# Design review: an antibody Fv against a Paenibacillus YopX domain protein

The starting design is an antibody Fv modelled against a YopX protein domain-containing protein from Paenibacillus.

Target sequence: MRGYRFRGKRLDNGEWVFGFGAFIWEDDGVKRAEIYSTCGVYDVDPETVGQYTGKKDEEKNEIFDGDKLYAPGNLDADLQYVGTVEWDDNDNRWEVASFHGRFEYIPDGCVVHGNRWDNPDLLGSEKV

Starting design: VH: EVQLQQSGTVLARPGASVKMSCEASGYTYNNPAMHWVKQRPGQGLEWIGAIYLLLSDTSYIQKFKGKAKLTAVTSTTSVYMELSSLTNEDSAVYYCTLVDIDEEKIYWGQGTLVTVSA VL: EIVLTQSPVTLSVTPGDSVSLSCRASRDISKYLHWFQQTSHESPRLLIKYASTLQSGIPSRFSGSGSGTDFTLSINSVETEDFGMYFCQQIRSAHLTFGGGTKLEIK

Backbone model:
Amino acid sequence: MRGYRFRGKRLDNGEWVFGFGAFIWEDDGVKRAEIYSTCGVYDVDPETVGQYTGKKDEEKNEIFDGDKLYAPGNLDADLQYVGTVEWDDNDNRWEVASFHGRFEYIPDGCVVHGNRWDNPDLLGSEKV
Amino acid sequence: EVQLQQSGTVLARPGASVKMSCEASGYTYNNPAMHWVKQRPGQGLEWIGAIYLLLSDTSYIQKFKGKAKLTAVTSTTSVYMELSSLTNEDSAVYYCTLVDIDEEKIYWGQGTLVTVSA
Amino acid sequence: EIVLTQSPVTLSVTPGDSVSLSCRASRDISKYLHWFQQTSHESPRLLIKYASTLQSGIPSRFSGSGSGTDFTLSINSVETEDFGMYFCQQIRSAHLTFGGGTKLEIK
């Protein structure tokens, strides 16, 4: 059984909080979210709430929804953008998407190097 | 400066196989994705599949699984597509494309004409 | 498989006219749609990425709009070089399907 973990950006300070549960609801048309951790319950930006994918990267870091994945290049060891982690509701799977390309799984050999909220302009960022 | 050169016209018989090539030059990006697109005469574009050179991974639309096979030479920018069990429906121009994921650019080859006739 | 339906199939116009081409997706694809142009016997080229972002080197008379399931490519004041085929392509799934195309031809 894979572990269930969630993250979100705290509304009070903008820092990431990680927990074992997440609750997202609407209150008069306004989205709200909470992350449940062992240290308390935190109000977070609902747009930043993401789930652990169940997979760790090559450095043993947990890969979350919205993470940007990189791998060493074919011609040198510099890290190259592979794609951004997304959940596909239609086929119920984790995907990794980039400009004009999409993996229907999370590839091996990657490392997490940023995410779509902290690093919106990092190579391969989604356009508005 | 980025250029894609595809192999020449192929004349084939039904039931045969054909292997065509796409060679890229003039690019410095080392995470290319290579896609293949079919266009029958007077018809639209049909996506076949992609090969992602960084991770040596392939993806195909269902119609072309078992029909098309994409391979690459690991030390070069050459990609190959093999079409098997050819029929008249396989008569088309086949384009390769190189995707520069970082710069969000797509380069197209000149196309390879395949003609299948009895 | 995501199906893209382009309309009209053929659009006959005079140079200087302004036109709009439609692409409709069988499901919500957000803004994950590209537009391509294929003139004469040349290879296609990318015009618009992510529904509305103009590709570098493409004349500003081209523009794109829409999200979700309904998308539009607009050409303000068609020039003689613009006649040819126009295709939309979705990039929401790993299987990057194209629409059937719209032929823009001289009246």
């Amino acid at each position: 059984m894979r572990g269930y973990r969630f993250r979100g950006k705290r509304l009070d300070n903008g820092e990431w909080v990680f927990g074992f549960g997440a609750f997202i609801w609407e209150d008069d048309g306004v989205k709200r979210a909470e992350i449940y951790s062992t240290c308390g319950v935190y109000d977070v930006d609902p747009e930043t709430v993401g789930q652990y994918t169940g997979k760790k990267d090559e450095e043993k870091n947990e890969i979350f929804d919205g993470d940007k994945l990189y791998a060493p290049g074919n011609l040198d060891a510099d890290l190259q953008y592979v794609g951004t982690v997304e959940w596909d509701d239609n086929d119920n799977r984790w995907e990794v998407a980039s400009f004009h390309g999409r993996f229907e799984y999370i590839p091996d050999g990657c490392v997490v190097h940023g995410n779509r909220w902290d690093n919106p302009d990092l190579l391969g960022s989604e356009k508005v | 400066e980025v250029q894609l050169q595809q192999s020449g016209t192929v004349l084939a018989r039904p039931g045969a196989s054909v292997k065509m090539s796409c060679e890229a030059s003039g690019y410095t990006y080392n995470n290319p994705a290579m896609h293949w697109v079919k266009q029958r005469p007077g018809q639209g574009l049909e996506w076949i599949g992609a090969i992602y050179l960084l991770l040596s991974d392939t993806s195909y639309i269902q119609k072309f699984k078992g029909k098309a096979k994409l391979t690459a030479v690991t030390s070069t920018t050459s990609v190959y597509m093999e079409l098997s069990s050819l029929t008249n429906e396989d008569s088309a121009v086949y384009y390769c494309t190189l995707v520069d994921i970082d710069e969000e650019k797509i380069y197209w080859g000149q196309g390879t004409l395949v003609t299948v006739s009895a | 498989e995501i199906v893209l339906t382009q309309s009209p199939v053929t659009l006959s116009v005079t140079p200087g006219d302004s036109v709009s081409l439609s692409c409709r997706a069988s499901r919500d694809i957000s803004k994950y749609l590209h537009w391509f142009q294929q003139t004469s016997h040349e290879s296609p080229r990318l015009l618009i990425k992510y529904a509305s972002t103009l590709q570098s080197g493409i004349p500003s008379r081209f523009s794109g709009s829409g999200s979700g399931t309904d998308f539009t490519l607009s050409i303000n004041s068609v020039e003689t070089e613009d006649f040819g085929m126009y295709f939309c392509q979705q990039i929401r799934s790993a299987h990057l399907t194209f629409g059937g195309g719209t032929k823009l031809e001289i009246k």

Numbering is sequential along each chain. Binder residues are marked VH or VL, and all others belong to the target. Every structure here is a prediction, and effects on binding are calculated from those models rather than measured.

The Fv sits across a group of target strands and loops, with both chains gathered around Phe99 and His100. VH CDR-H2 covers Val82, Phe103 and Pro107, while CDR-H1 reaches Leu75, Asp76 and Gln80. VL Arg92 forms salt bridges with Asp88 and Glu95. Each round modifies the parent sequence, meaning the best design so far.

## 1. VL Ala94Ser and VL Leu96Asn

VL Ala94Ser with VL Leu96Asn is favored by the calculation, and both are carried forward. VL Ser94 keeps the alanine's packing against Glu104 and adds hydrogen bonds to it, a natural role for a hydroxyl beside a carboxylate. VL Asn96 only grazes His100, where the leucine packs. The new bonds plausibly outweigh that loss, though neither change is tested alone.

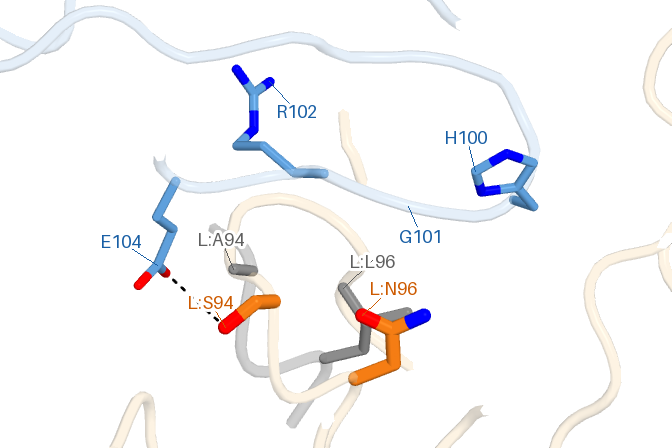
VL Ala94Ser and VL Leu96Asn, with old side chains in gray, new ones in orange, and target His100, Gly101, Arg102 and Glu104 in blue. Here and below, any dashes link polar atoms that lie close in one sampled model; only those that persist from model to model count as bonds in the text.

## 2. VH Asn30Thr and VH Ser56Leu

The predicted effect of VH Asn30Thr with VH Ser56Leu is neutral, so the parent sequence stays. VH Thr30 gives up the asparagine's packing on Gly73 and just brushes Gln80, while VH Asn31 gains a backbone hydrogen bond to Gln80. These shifts may cancel. Neither residue at VH 56 makes lasting contact with the target.

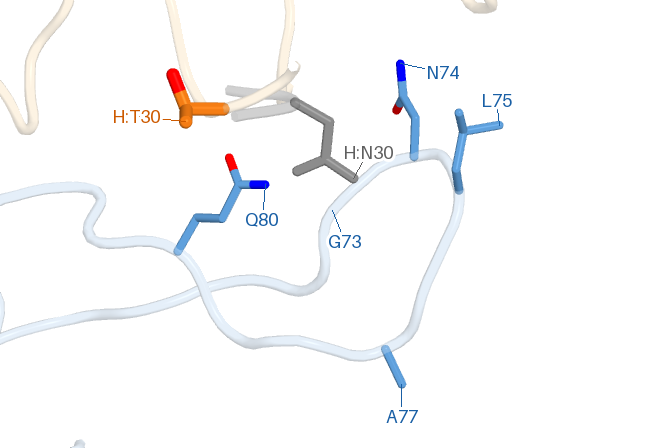
VH Asn30Thr beside target Gly73, Asn74, Leu75 and Gln80.

## 3. VH Asn30Thr and VL Ile91Thr

Combining VH Asn30Thr with VL Ile91Thr gives a design predicted to bind better, which becomes the parent sequence. VH Thr30 behaves as before. Where VL Ile91 only skims the target, the threonine packs against His100 and makes a backbone hydrogen bond to Arg102. VH Ile106 and VL His34 also gain packing on His100. Given round 2, the smaller, more polar residue at VL 91 is the likelier contributor, though it is not isolated.

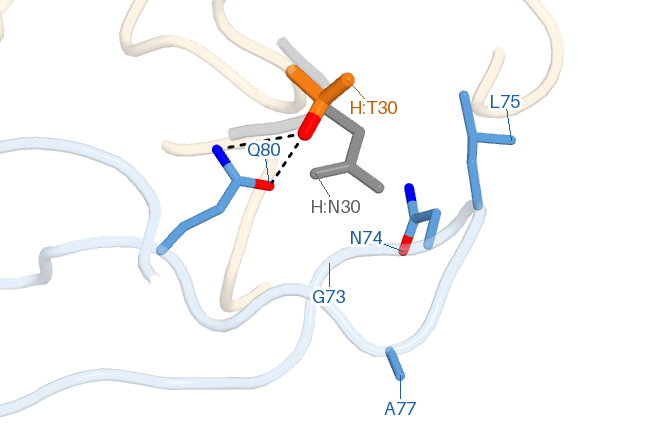
VH Asn30Thr with target Gly73, Asn74, Leu75, Ala77 and Gln80.

## 4. VH Leu55Asn and VH Ser56Leu

VH Leu55Asn and VH Ser56Leu leave predicted binding about the same and are not adopted. VH Leu55 lies against Val82, Phe103 and Pro107, whereas the asparagine hydrogen bonds to Tyr105. VH Leu54 picks up Val82, and VH Tyr52 bonds to the Arg102 backbone. This looks like an even trade of packing for polar contacts, with VH 56 again uninvolved.

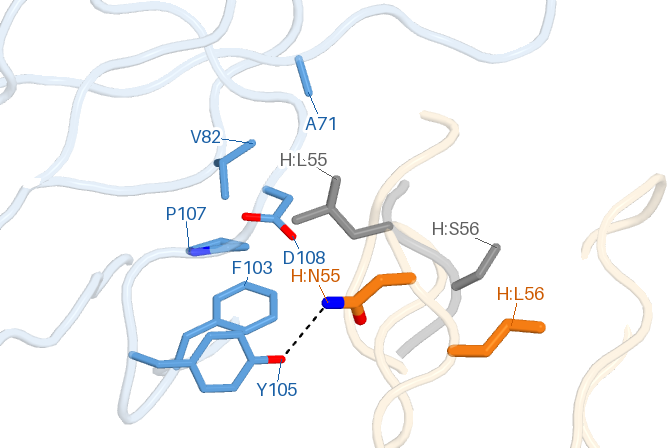
VH Leu55Asn and VH Ser56Leu with target Val82, Phe103, Tyr105 and Pro107.

## 5. VH Leu55Asn and VH Glu103Arg

For VH Leu55Asn with VH Glu103Arg, the predicted effect is positive, and both enter the parent sequence. VH Asn55 again exchanges hydrophobic packing for a bond to Tyr105, and VH Asn31 gains hydrogen bonds to the backbone of Pro72 and Asn74. Comparison with round 4 points toward VH Arg103, but neither it nor the glutamate holds a target contact. Longer-range attraction to this acidic target is one possible explanation.

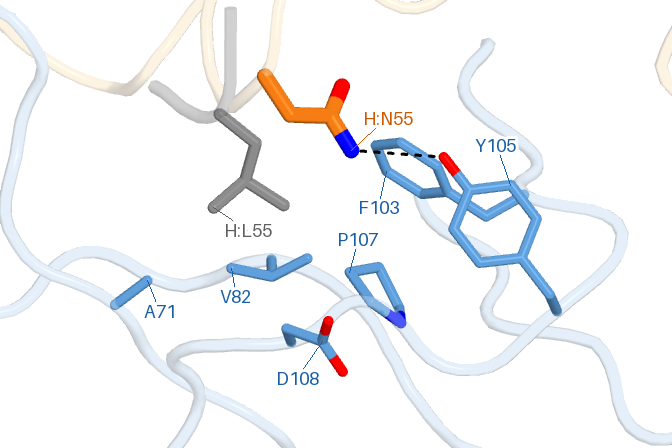
VH Leu55Asn among target Ala71, Val82, Phe103, Tyr105 and Pro107.

## 6. VH Thr30Leu and VH Tyr52Ser

The calculation strongly disfavors VH Thr30Leu with VH Tyr52Ser. VH Leu30 packs more fully than the threonine, against Gly73, Asn74 and Gln80, although VH Asn31 loses its bond to Asn74. VH Ser52 still meets Phe103 but lacks the tyrosine's contact with Gly101 and its bond to the Arg102 backbone. Losing the ring's reach is a likely cost, and the leucine may add to it.

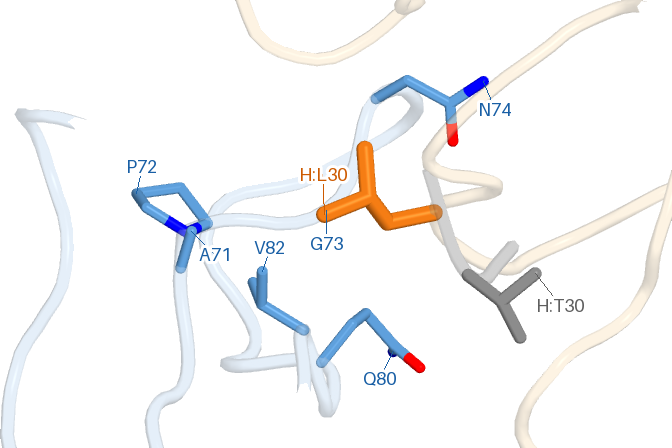
VH Thr30Leu near target Pro72, Gly73, Asn74 and Gln80.

## 7. VL Thr91Ile and VL Asn96Leu

With VL Thr91Ile and VL Asn96Leu, which restore two starting residues, the design is predicted to bind worse. VL Leu96 regains its packing on His100, while VL Ile91 keeps the backbone bond to Arg102 but loses His100, as does VL His34. The result suggests that His100 is better accommodated by the polar pair than by two hydrophobic side chains.

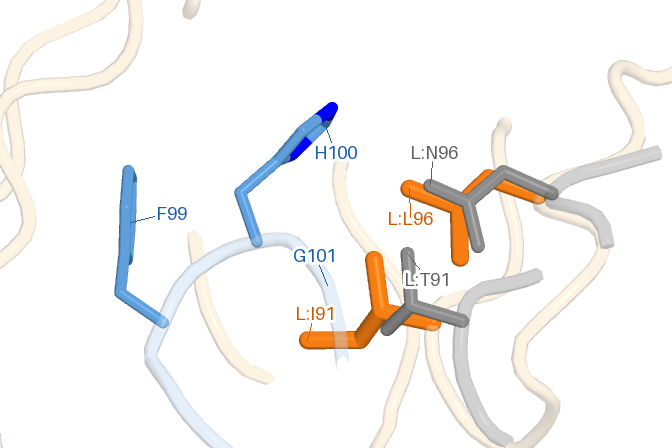
VL Thr91Ile and VL Asn96Leu around target Phe99, His100 and Gly101.

## 8. VH Thr30His and VL Gln89Ile

VH Thr30His with VL Gln89Ile has a large negative predicted effect. Unlike the loosely engaged threonine, VH His30 rests against Gly73, Leu75 and Gln80 and hydrogen bonds to Asp76. VL Ile89, however, cannot replace the glutamine's hydrogen bond to His100 and falls out of contact. That central bond may matter more than anything gained at VH 30.

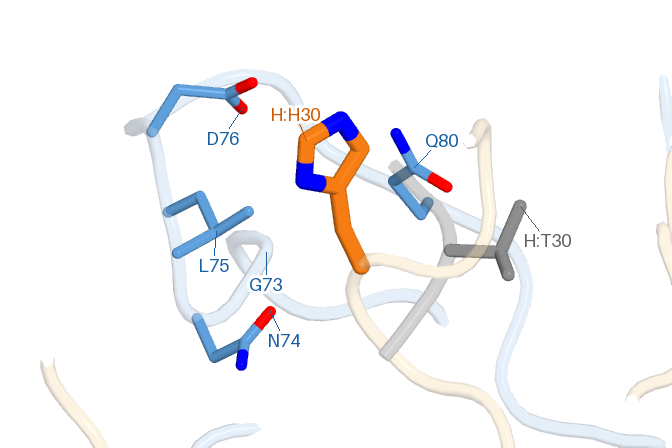
VH Thr30His facing target Gly73, Leu75, Asp76 and Gln80.

## 9. VH Tyr29Phe and VL Thr91Ile

The variant carrying VH Tyr29Phe and VL Thr91Ile is predicted to bind far worse. Without its hydroxyl, the VH 29 ring leaves Asp76, and nearby VH Asn31 loses its hold on Pro72, Gly73 and Asn74. VL Ile91 gives up both the His100 packing and the Arg102 bond. Two regions loosen together, so either change could be responsible.

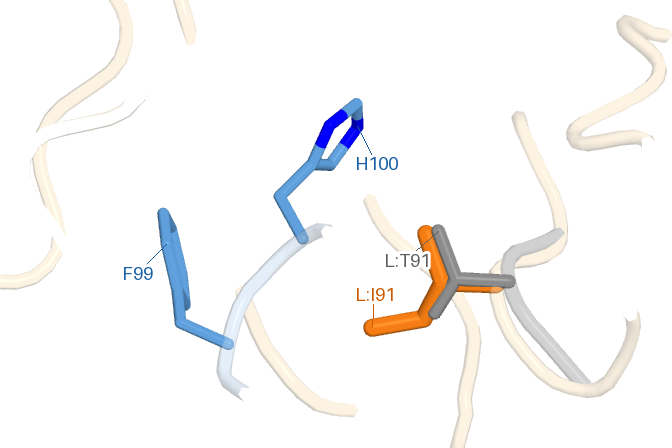
VL Thr91Ile next to target Phe99 and His100.

## 10. VH Leu54Ile and VL Ser94Thr

VH Leu54Ile plus VL Ser94Thr is disfavored by the calculation. VH Ile54 retains Val82 and Phe103 but no longer reaches Pro107. VL Thr94 preserves the serine's interactions with Glu104 and adds packing on Arg102. Both changes introduce branching close to the backbone, which may fit less well; the lost proline contact is the only visible cost.

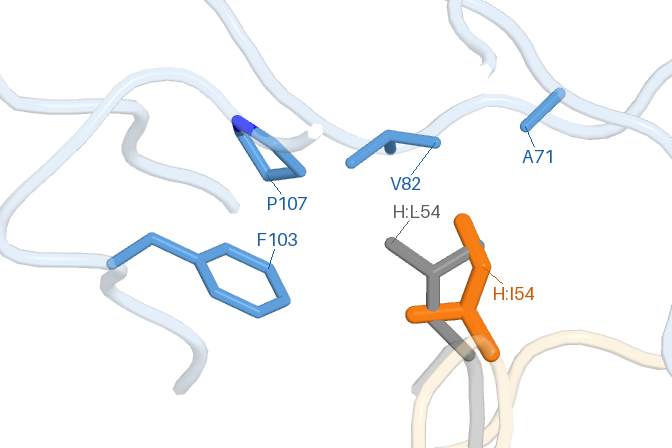
VH Leu54Ile with target Ala71, Val82, Phe103 and Pro107.

## 11. VH Asp100Val and VH Asp102Leu

The predicted effect of VH Asp100Val with VH Asp102Leu is strongly negative. Both aspartates make only glancing contact. VH Val100 makes no steady contact, VH Leu102 gains packing on Leu123 and Gly124, and VH Thr74 loses a backbone bond to Asn74. These contacts hardly explain so large a drop. The aspartates may instead support the shape of CDR-H3.

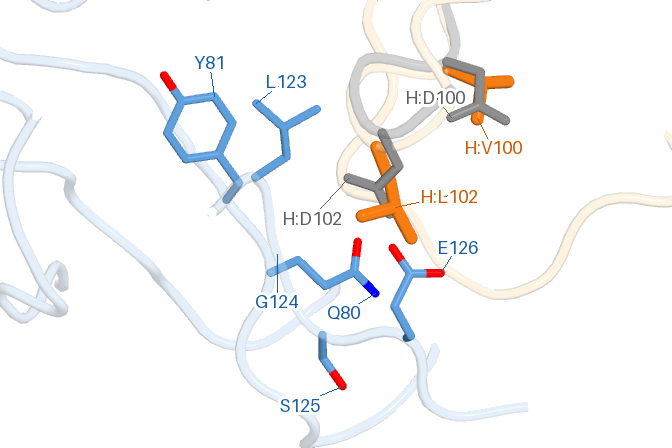
VH Asp100Val and VH Asp102Leu with target Gln80, Tyr81, Leu123 and Gly124.

## 12. VH His35Asn and VH Asp102Lys

Together, VH His35Asn and VH Asp102Lys are predicted to weaken binding. The shorter VH Asn35 loses the histidine's hydrogen bond to the His100 backbone. VH Lys102 reverses the charge and settles against Gly124, while VH Asn31 loses its contacts from Pro72 to Asn74. The missing hydrogen bonds offer a reasonable explanation, but the two changes cannot be separated.

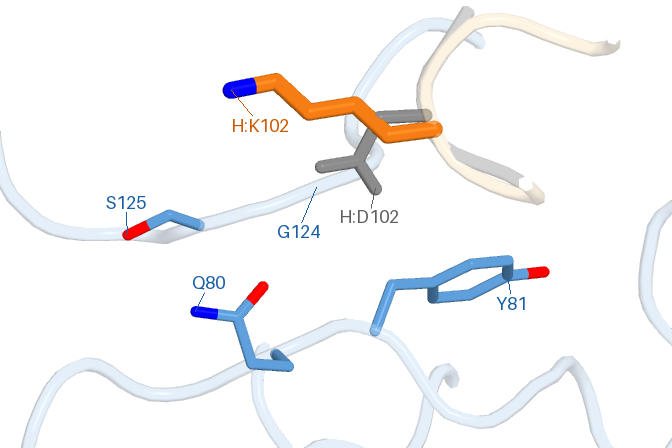
VH Asp102Lys near target Gln80, Tyr81, Gly124 and Ser125.

## 13. VH Ile101Arg and VL Ser94Ile

VH Ile101Arg with VL Ser94Ile is heavily disfavored by the calculation. No reliable binding orientation emerges, so the new contacts are unknown. In the parent sequence, VH Ile101 packs against Tyr81 and Ser98, and VL Ser94 bonds to Glu104. A long, charged arginine may not fit the first site, and isoleucine offers no hydroxyl to the second.

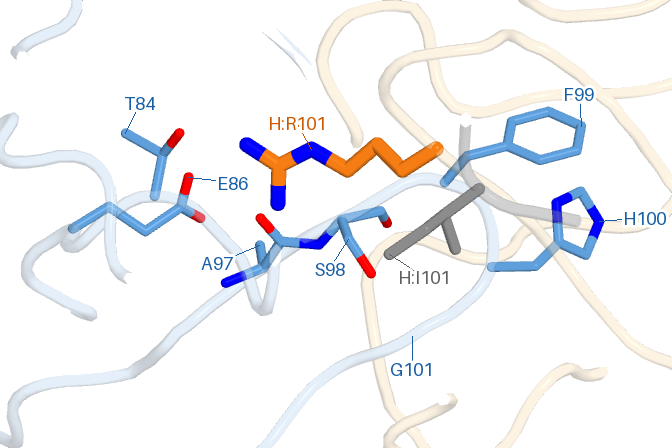
VH Ile101Arg, laid onto the parent sequence's pose, with target Glu86, Ser98, Phe99 and His100.

## 14. VL Tyr50Gly and VL Asn96Gly

Far worse binding is predicted for VL Tyr50Gly with VL Asn96Gly. The first removes an aromatic ring from against Phe99, and the second ends a light contact with His100. VH Asn31 also loses its grip on Pro72 through Asn74. Lost packing and the added flexibility of glycine could both contribute.

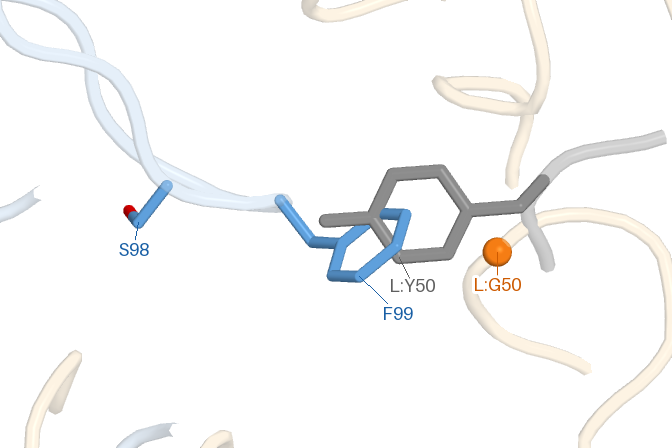
VL Tyr50Gly beside target Ser98 and Phe99.

## The final design and what the target wants

The best design comes from round 5. It carries VH Asn30Thr, VH Leu55Asn, VH Glu103Arg, VL Ile91Thr, VL Ala94Ser and VL Leu96Asn. It is predicted to bind far better than the start, with a confidently modelled interface.

Final design: VH: EVQLQQSGTVLARPGASVKMSCEASGYTYTNPAMHWVKQRPGQGLEWIGAIYLLNSDTSYIQKFKGKAKLTAVTSTTSVYMELSSLTNEDSAVYYCTLVDIDREKIYWGQGTLVTVSA VL: EIVLTQSPVTLSVTPGDSVSLSCRASRDISKYLHWFQQTSHESPRLLIKYASTLQSGIPSRFSGSGSGTDFTLSINSVETEDFGMYFCQQTRSSHNTFGGGTKLEIK

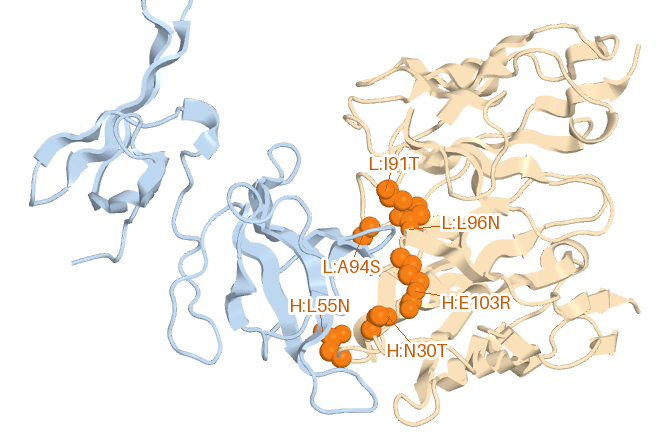
The final complex, with the target in pale blue, the binder in pale orange and side chains that differ from the start as orange spheres.

The predictions favor a binder that encloses Phe99 and His100. Aromatic and aliphatic packing comes from VL Tyr50, VH Val99 and VH Ile106, with VH Ile101 alongside on Tyr81 and Ser98. His100 also appears to want polar neighbours: hydrogen bonding partners at VH 35 and VL 89, and compact polar residues at VL 91 and VL 96.

Around that centre, the models favor VH Tyr52 and VH Leu54 over Phe103, a small hydroxyl at VL 94 for Glu104, and the VH Asn31 amide against the backbone of Pro72 and Asn74. The salt bridges of VL Arg92 remain in the final design, though no round changes that residue.

Because the changes come in pairs, the cautions for single positions are inferences. The predictions argue against trimming the interface tyrosines, removing hydrogen bonds to His100, replacing the CDR-H3 aspartates or placing arginine at VH 101. Extra contacts from larger residues at VH 30 or VH 102 rescue none of the variants that carry them.